An arginine, long and positively charged, lay between a glutamate and a cysteine near the C-terminal end of the target, a packaging protein from Microviridae.

Target sequence: MILCKYTIYDSALEAYHQDYSLENDAIALRQFADMANEETQIAKNPEDYSLWRIGTFETTTGELTPEEPTCIAKAHERCDTIQKNKK

Starting antibody Fv: VH: QVQLVQSGAEVKKPGASVKVSCKASGYRFIFAEINWMRQAPGQGLEWMGWIFVYDDDKKYADKFQGRVTFTLDTSISTAYMELSRLRSDDTAVYYCARMRTGLFEAIDYWGQGTLVTVSS VL: DVVMTQSPLSLPVTLGQPASISCRSSQSLLNYNGNTLLHWYLQKPGQSPQLLIYKVSNRASGVPDRFSGSGSGTDFTLKISRVEAEDVGVYYCMQSLQEPLTFGQGTKLEIK

The two are predicted to dock like this:
């Protein structure tokens, strides 16, 4: 089974949260959306937080595969689907 | 405080369409997942599908595929459900409700319901 | 589709007495992260449903502690330790493990 790896970037601290695994981007996006609607730091300061996919984890082999970080969501607006470095 | 306020009751003839509105407040609409259910008189609840505001993603229950459309007006924090080619067995109270996938993994707040009566 | 089956469908209860409602799913409601996605709702007369219990046993905000949920796998129970007049209505279990989301048939609780 392949799980996706995610992290949350805090731009005010210029740091990433501890990474975590979920089945897919749709689940990760909805979890992030709930955080942005709760009594959390993300909800209080949405302009500082963004959700990123950073790789995959294969549960059968234990293999972790890093990927170029992909913006899945920002807490205050939609991600730009085209990154400057990839254009 | 989270609120979902729906449009008023409607009476329709068979073959017509109905569009029910659901205005959300008390939370960030851009992150809303709005689920739609209906309840025929004296009967249980039936799931119709959902729309997620952030990416305009949507799912229609197979029973309603081809007859139901979910749309949004984000400028007024409102979701819409349109059901076409109405039949008498579409007579029901229609609900919008918020899904909380990350925390509860459940529907937590419901609109007040909109009675749609389909009669010849 | 996951079929949700409630019993009893009609539950007359004497005020102050306990009540118990059963819900059975046609398959396990356990997801990959260890959560069991079974929830309970109350629809009071003339009102929309309201969340009582999420993920088997967690009370929603504002729900009195006389309400409790239990169960695992496919068998679940909602209990009310002492029924009050405000508890009248129809109780539904619901699963959110897979689409379509499905509800039990409902249990109508009445004071006799």
């Amino acid at each position: 089974m392949i799980l996706c790896k995610y992290t949350i970037y805090d731009s005010a601290l210029e740091a990433y949260h501890q990474d975590y695994s979920l089945e897919n981007d749709a689940i990760a996006l909805r979890q992030f959306a709930d955080m942005a609607n709760e009594e959390t730091q993300i909800a209080k300061n949405p302009e500082d937080y963004s959700l990123w996919r950073i790789g995959t984890f294969e549960t059968t082999t234990g293999e972790l595969t890093p990927e170029e970080p992909t913006c899945i969501a920002k807490a205050h607006e939609r991600c730009d689907t085209i990154q400057k470095n990839k254009k | 405080q989270v609120q979902l306020v729906q449009s008023g009751a409607e009476v329709k003839k068979p073959g017509a369409s109905v569009k029910v509105s659901c205005k959300a407040s008390g939370y960030r609409f851009i992150f809303a997942e709005i689920n739609w259910m209906r309840q025929a008189p004296g009967q249980g609840l039936e799931w119709m599908g959902w729309i997620f505001v952030y990416d305009d993603d949507k799912k229609y229950a197979d029973k309603f595929q081809g007859r139901v459309t979910f749309t949004l007006d984000t400028s007024i924090s409102t979701a819409y459900m349109e059901l076409s080619r109405l039949r008498s067995d579409d007579t029901a109270v229609y609900y919008c409700a918020r899904m909380r996938t990350g925390l509860f993994e459940a529907i937590d707040y419901w609109g007040q319901g909109t009675l749609v009566t389909v009669s010849s | 589709d996951v079929v949700m089956t409630q019993s009893p469908l009609s539950l007359p209860v004497t005020l102050g007495q306990p009540a118990s409602i059963s819900c059975r799913s046609s398959q396990s409601l356990l997801n990959y992260n260890g959560n069991t996605l079974l929830h309970w709702y109350l629809q009071k007369p003339g009102q929309s449903p309201q969340l009582l219990i999420y993920k088997v046993s967690n009370r929603a905000s504002g729900v009195p502690d006389r309400f409790s949920g239990s169960g695992s796998g496919t068998d679940f129970t909602l209990k009310i330790s002492r029924v009050e007049a405000e508890d009248v209505g129809v109780y539904y279990c619901m699963q959110s493990l897979q689409e379509p989301l499905t509800f039990g048939q409902g249990t109508k609780l009445e004071i006799k």

All structures were modelled and all effects on binding estimated from them, with none tested by experiment. Antibody residues are marked HC (heavy chain) or LC (light chain) and numbered sequentially along each chain; unmarked residues, such as that arginine, R78, belong to the target. Each mutant was made from the running best and compared with it. The first running best was the starting design, which could not be placed reliably on the target.

## Mutant 1

The replacements were R to F at HC position 100, L to E at LC position 30 and Y to F at LC position 32, none with known contacts. The mutant was predicted to bind worse. It too lacked a dependable placement, so the effect of removing positive charge from CDR-H3 and adding negative charge to CDR-L1 could not be traced.

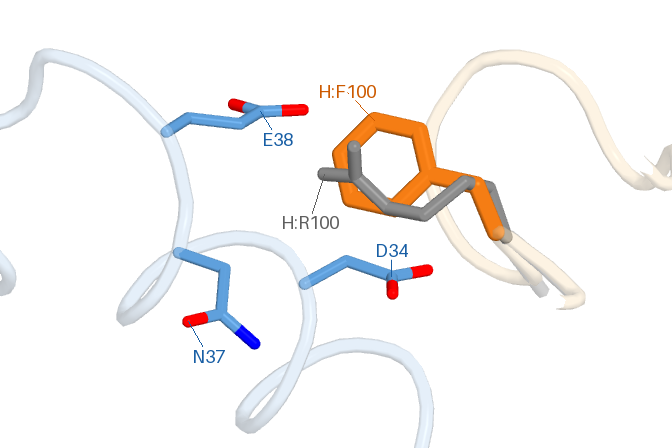
R (gray) to F (orange) at HC position 100, with target D34, N37 and E38 in blue. Dashes in these pictures mark polar contacts in a single prediction; the text follows the consensus of the predictions, so the two can differ.

## Mutant 2

V to Q at HC position 53 and L to Y at HC position 103 added polar groups to CDR-H2 and CDR-H3, alongside Y to I at LC position 32. The combination came out behind in the prediction, with no trustworthy contacts to explain why.

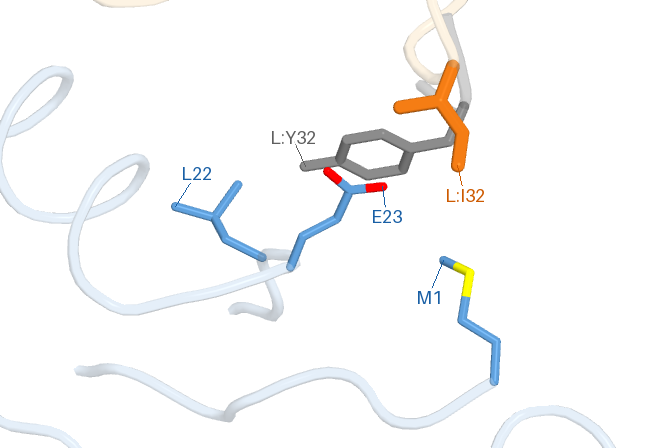
Y to I at LC position 32, with target M1, L22 and E23.

## Mutant 3

R to Y at HC position 28 took a charge from CDR-H1, Y to F at HC position 54 removed a hydroxyl, and Y to R at LC position 32 added a charge. Predicted binding was worse, and the antibody's position remained uncertain.

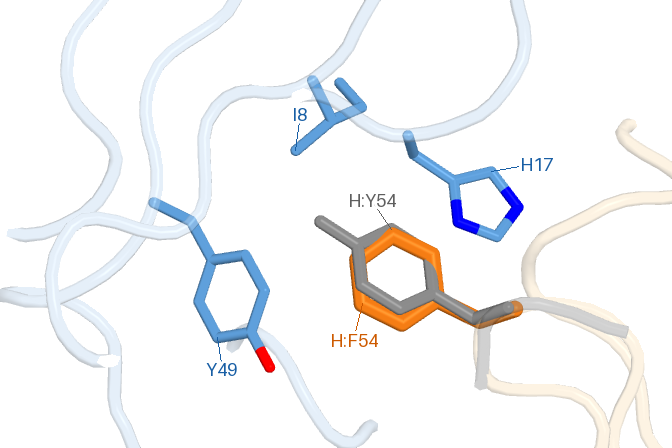
Y to F at HC position 54, the old binder superimposed on the new pose, with target I8, H17 and Y49.

## Mutant 4

Three HC replacements, R to Y at position 28, Y to Q at position 54 and R to V at position 100, removed two positive charges and a CDR-H2 ring. This mutant came out behind in the prediction, again without a settled interface to interpret.

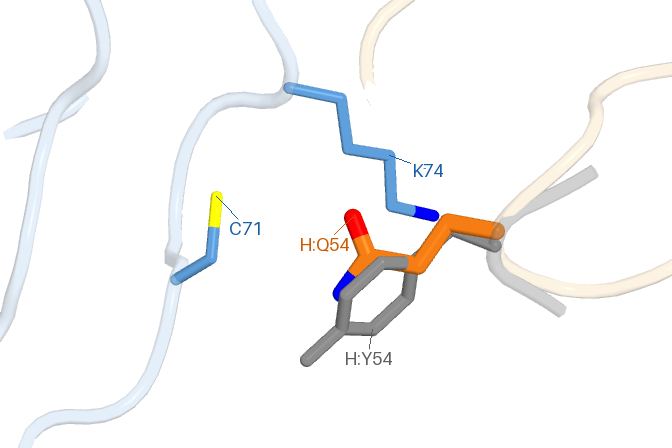
Y to Q at HC position 54, the old binder superimposed on the new pose, with target C71 and K74.

## Mutant 5

Two aromatic side chains became aliphatic: F to V at HC position 31 and Y to L at LC position 32. The pair was predicted to bind worse, and the model was too uncertain to suggest a cause.

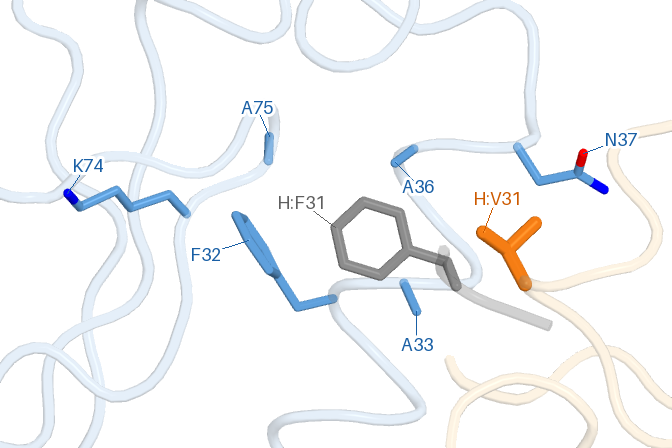
F to V at HC position 31, with target F32, A33, A36 and A75.

## Mutant 6

R to A at HC position 28 shortened one side chain and T to M at HC position 101 lengthened another, together with Y to R at LC position 32. In the prediction this came out behind, and no clear binding mode emerged.

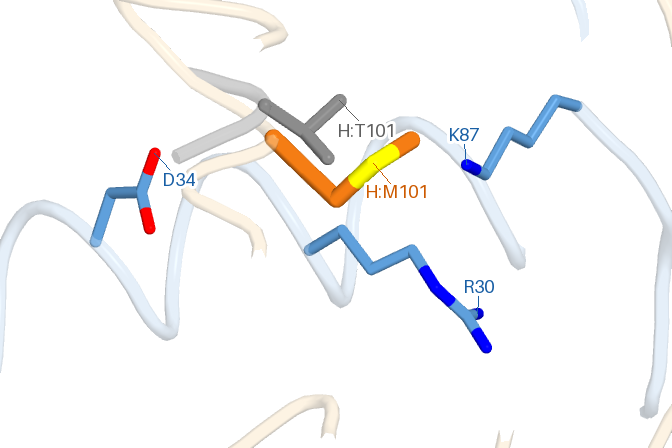
T to M at HC position 101, with target R30, D34 and K87.

## Mutant 7

Three HC replacements, I to L at position 30, K to L at position 58 and L to F at position 103, moved a branch point, removed a charge and added a ring. The mutant was predicted to bind better and became the running best.

The antibody now had a credible placement. HC L30 rested against E77, while HC F103 lay on the helix residues Q31 and M35 and hydrogen-bonded to D34 through its backbone. HC L58 made no lasting contact. The broad ring may have helped seat CDR-H3 on the helix, although the three contributions could not be separated.

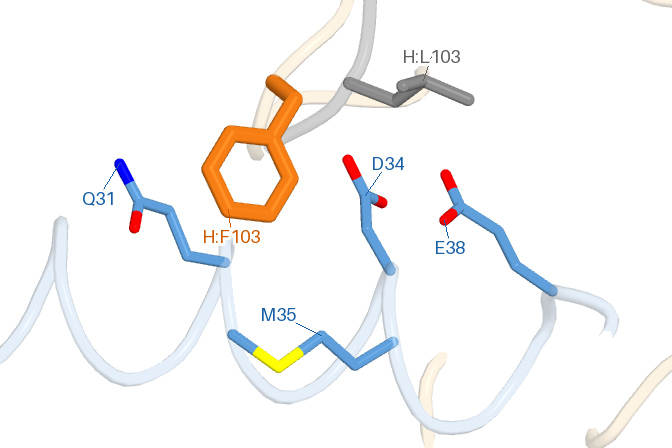
L to F at HC position 103, with target Q31, D34, M35 and E38.

## Mutant 8

The replacements were Y to D at HC position 54, R to Y at HC position 100 and Y to M at LC position 32. HC Y54 had nestled among L29, A73, E77, R78 and I82, hydrogen-bonding to the backbone of K74, E77 and C79. HC R100 had formed a salt bridge with E38, and LC Y32 had no regular partner.

The mutant came out far behind in the prediction and could no longer be placed reliably. Aspartate was probably too short and polar to fill the tyrosine's space, and the charge that paired with E38 was also gone.

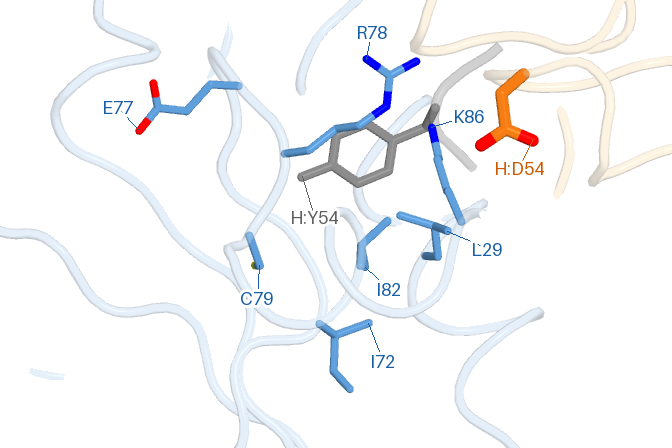
Y to D at HC position 54, superimposed on the earlier pose, with target L29, E77, R78 and I82.

## Mutant 9

Y to E at HC position 54 and R to L at HC position 100 exchanged the same ring beside L29 and the same partner of E38. Binding was predicted to be far worse, and the defined interface disappeared. Glutamate reaches further than aspartate but offers no flat nonpolar face, and leucine cannot form a salt bridge; either loss could have been responsible.

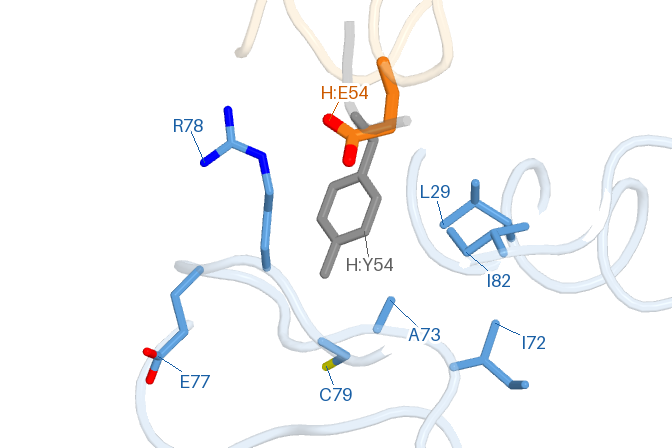
Y to E at HC position 54, with target L29, A73, E77, R78 and I82.

## Mutant 10

Y to K at HC position 54 was paired with D to G at HC position 55. Next to the extensively engaged tyrosine, HC D55 had only grazed L29, R78 and K86. The mutant was predicted to bind far worse, and its placement became uncertain even with HC R100 retained. Since both charges had fared badly at HC position 54, the missing tyrosine was the likeliest common cause, though glycine may also have loosened the loop.

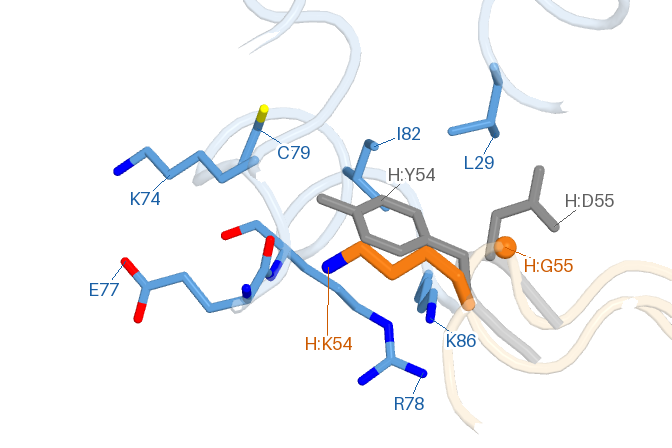
Y to K at HC position 54 and D to G at 55, superimposed on the earlier pose, with target L29, R78 and K86.

## Mutant 11

The HC replacements were R to N at position 28, F to L at position 31 and D to E at position 56. HC R28 had touched P46 and hydrogen-bonded to the backbone of A36 and A43. HC F31 had covered F32, A33, A36 and A75, while HC D56 had brushed K86. The mutant came out far ahead in the prediction, and all three replacements were carried forward.

HC N28 kept a main-chain hydrogen bond to N37 and now bonded to the backbone of A75. HC L31 covered the same nonpolar patch and added its own main-chain bond to N37. HC E56 formed a salt bridge with R78 and lay against K86. Smaller side chains plausibly let CDR-H1 settle closer, while the longer acid could reach R78.

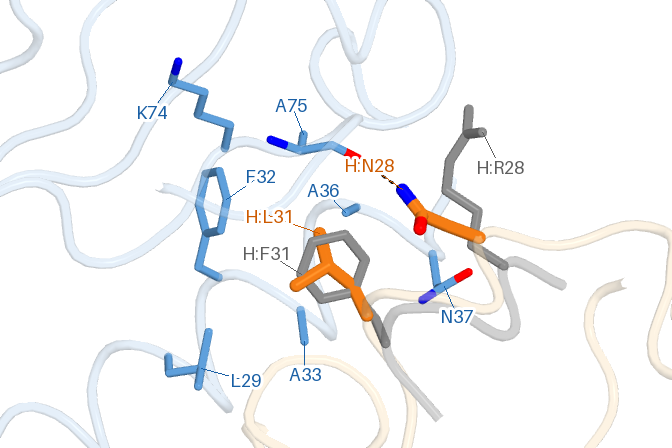
F to L at HC position 31 and R to N at 28, with target F32, A36, N37 and A75.

## Mutant 12

N to R at HC position 28 replaced the partner of the A75 backbone. It came with N to D at LC position 31, which had no stable contact, and Y to F at LC position 32, which had skimmed E23. The prediction put this mutant far behind.

HC R28 turned to P46 and the A43 backbone, and HC L31 lost its hold on F32 and A36. The LC contacts were unchanged, suggesting that the bulky arginine had disturbed the fit of CDR-H1.

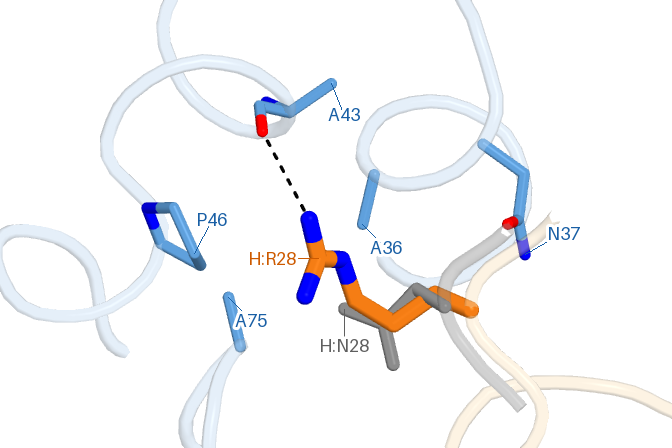
N to R at HC position 28, with target N37, A43, P46 and A75.

## Mutant 13

CDR-H3 received R to L at HC position 100, F to G at 104 and E to Q at 105. HC R100 had formed salt bridges with D34 and E38, the HC F104 backbone had bonded to D34, and HC E105 had no consistent partner. The mutant was predicted to bind worse.

HC L100 touched only N37, HC G104 made no stable contact, and HC F103 lost its packing against Q31 and its bond to D34. Lost charge pairing and a more flexible loop probably both contributed.

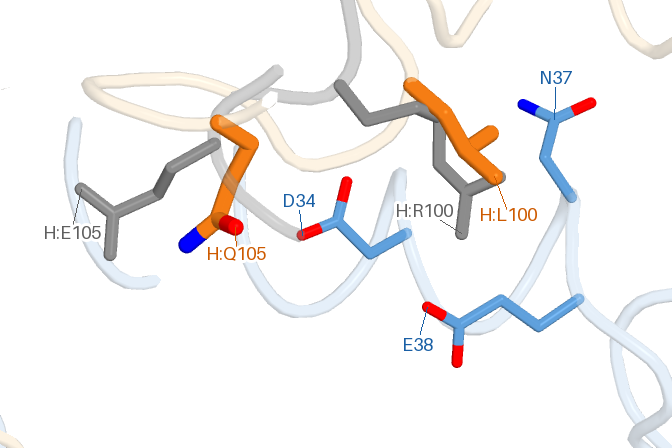
R to L at HC position 100 and E to Q at 105, with target D34, N37 and E38.

## Mutant 14

A to Y at HC position 106 enlarged a residue with no persistent target contact, and Y to S at LC position 32 shrank one that had only grazed E23. The mutant came out ahead in the prediction and became the running best.

Neither new residue engaged the target, so their own contacts did not explain the gain. HC F104, however, now lay against D34 and E38, which suggested an indirect adjustment of CDR-H3 by one or both replacements.

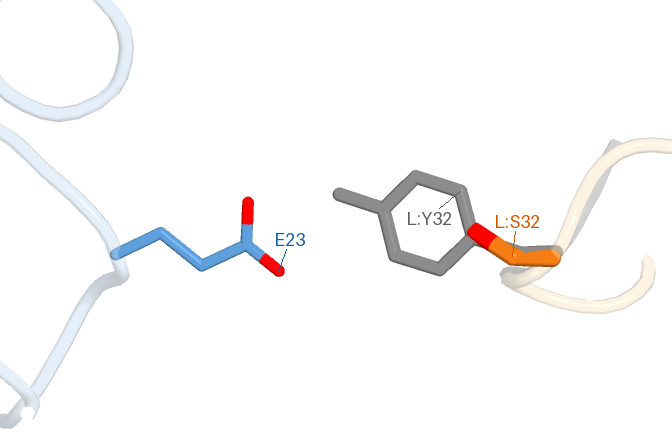
Y to S at LC position 32, with target E23.

## Mutant 15

N to R at HC position 28 and R to L at HC position 100 replaced the residue bonded to the A75 backbone and the one paired with D34 and E38. Predicted binding was far worse.

The antibody shifted on the target. HC R28 moved onto P46, and HC L100 touched E38 with no charge to offer it. HC L31 again lost F32 and A36, and HC Y54 lost its bond to the K74 backbone. Weakening two anchors together apparently unsettled all three HC loops.

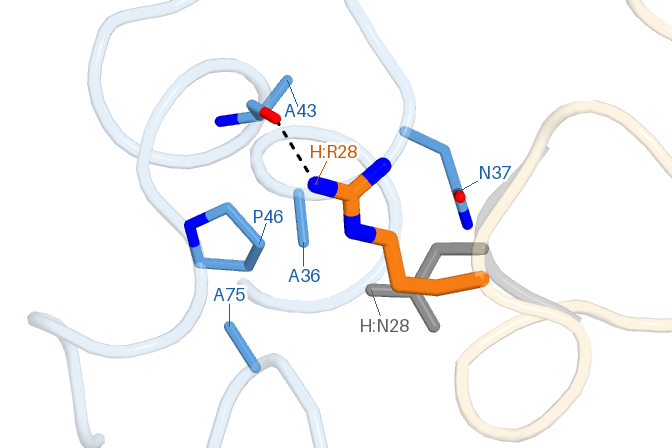
N to R at HC position 28, with target A36, N37, P46 and A75.

## Mutant 16

N to R at HC position 28 and L to F at HC position 31 restored two starting residues. The outgoing pair had both contacted N37 and A75, with HC L31 also covering F32, A33 and A36. This mutant came out far behind in the prediction.

HC R28 returned to A36, A43 and P46 at the expense of A75, and HC F31 kept the patch but not the bond to N37. Elsewhere, R30 switched its salt bridge from HC D57 to HC E33, HC F103 gained M35, and HC R100 lost part of its grip on D34. Because HC E56 was still present, the smaller CDR-H1 pair appeared to matter in its own right.

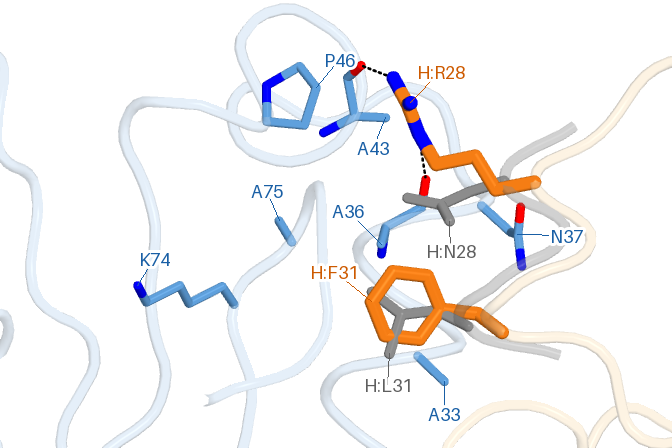
L to F at HC position 31 and N to R at 28, with target A33, A36, N37, P46 and A75.

## Mutant 17

D to R at HC position 57 reversed the charge of a residue paired with R30. F to L at HC position 103 removed a ring that had rested on Q31 and D34. The mutant was predicted to bind worse.

HC R57 lay against A26, leaving R30 to pair with HC E33. HC L103 made no lasting contact, and HC F104 lost D34 and E38. Repulsion from R30 and poorer coverage of the helix were both plausible causes.

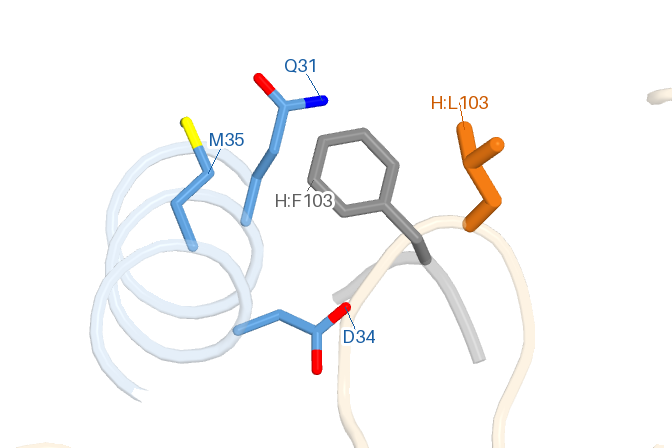
F to L at HC position 103, with target Q31, D34 and M35.

## The final design and the site

Mutant 14 was the best overall and was predicted to bind far better than the start, with a confidently modelled interface. Its new residues were HC N28, HC L30, HC L31, HC E56, HC L58, HC F103, HC Y106 and LC S32.

Final sequence: VH: QVQLVQSGAEVKKPGASVKVSCKASGYNFLLAEINWMRQAPGQGLEWMGWIFVYDEDLKYADKFQGRVTFTLDTSISTAYMELSRLRSDDTAVYYCARMRTGFFEYIDYWGQGTLVTVSS VL: DVVMTQSPLSLPVTLGQPASISCRSSQSLLNSNGNTLLHWYLQKPGQSPQLLIYKVSNRASGVPDRFSGSGSGTDFTLKISRVEAEDVGVYYCMQSLQEPLTFGQGTKLEIK

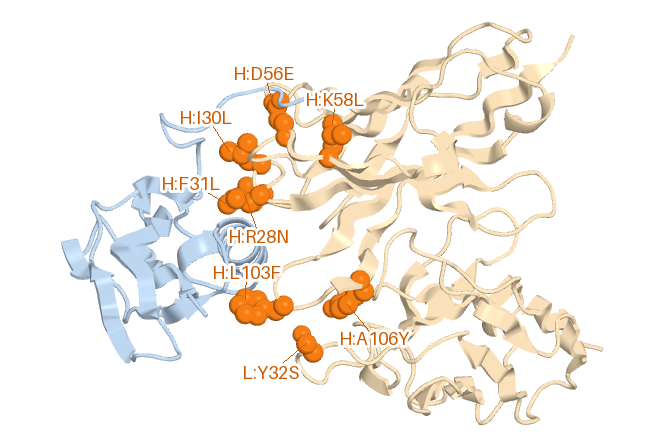
The final complex, target pale blue and binder pale orange, with side chains that differ from the start as orange spheres.

The predictions favored an interface carried by the three HC loops, although no replacement was tested alone and each positional preference remained an inference. In CDR-H1 they favored compact side chains: polar HC N28 for the A75 backbone, aliphatic HC L31 for the patch of F32, A33, A36 and A75, and HC L30 against E77 and R78. In CDR-H2 they favored HC Y54, whose ring and hydroxyl suited both the nonpolar surface of L29 and I82 and the nearby backbone, with acids at HC positions 56 and 57 to meet R78 and R30. In CDR-H3 they favored a positive charge at HC position 100 for D34 and E38, and phenylalanines at HC positions 103 and 104 to lie over Q31, D34 and E38.

The predictions disfavored designs with a long arginine at HC position 28, a charged residue in place of HC Y54 or a neutral one in place of HC R100. They also went against mutants that set a positive charge opposite R30 or stripped either phenylalanine ring from CDR-H3.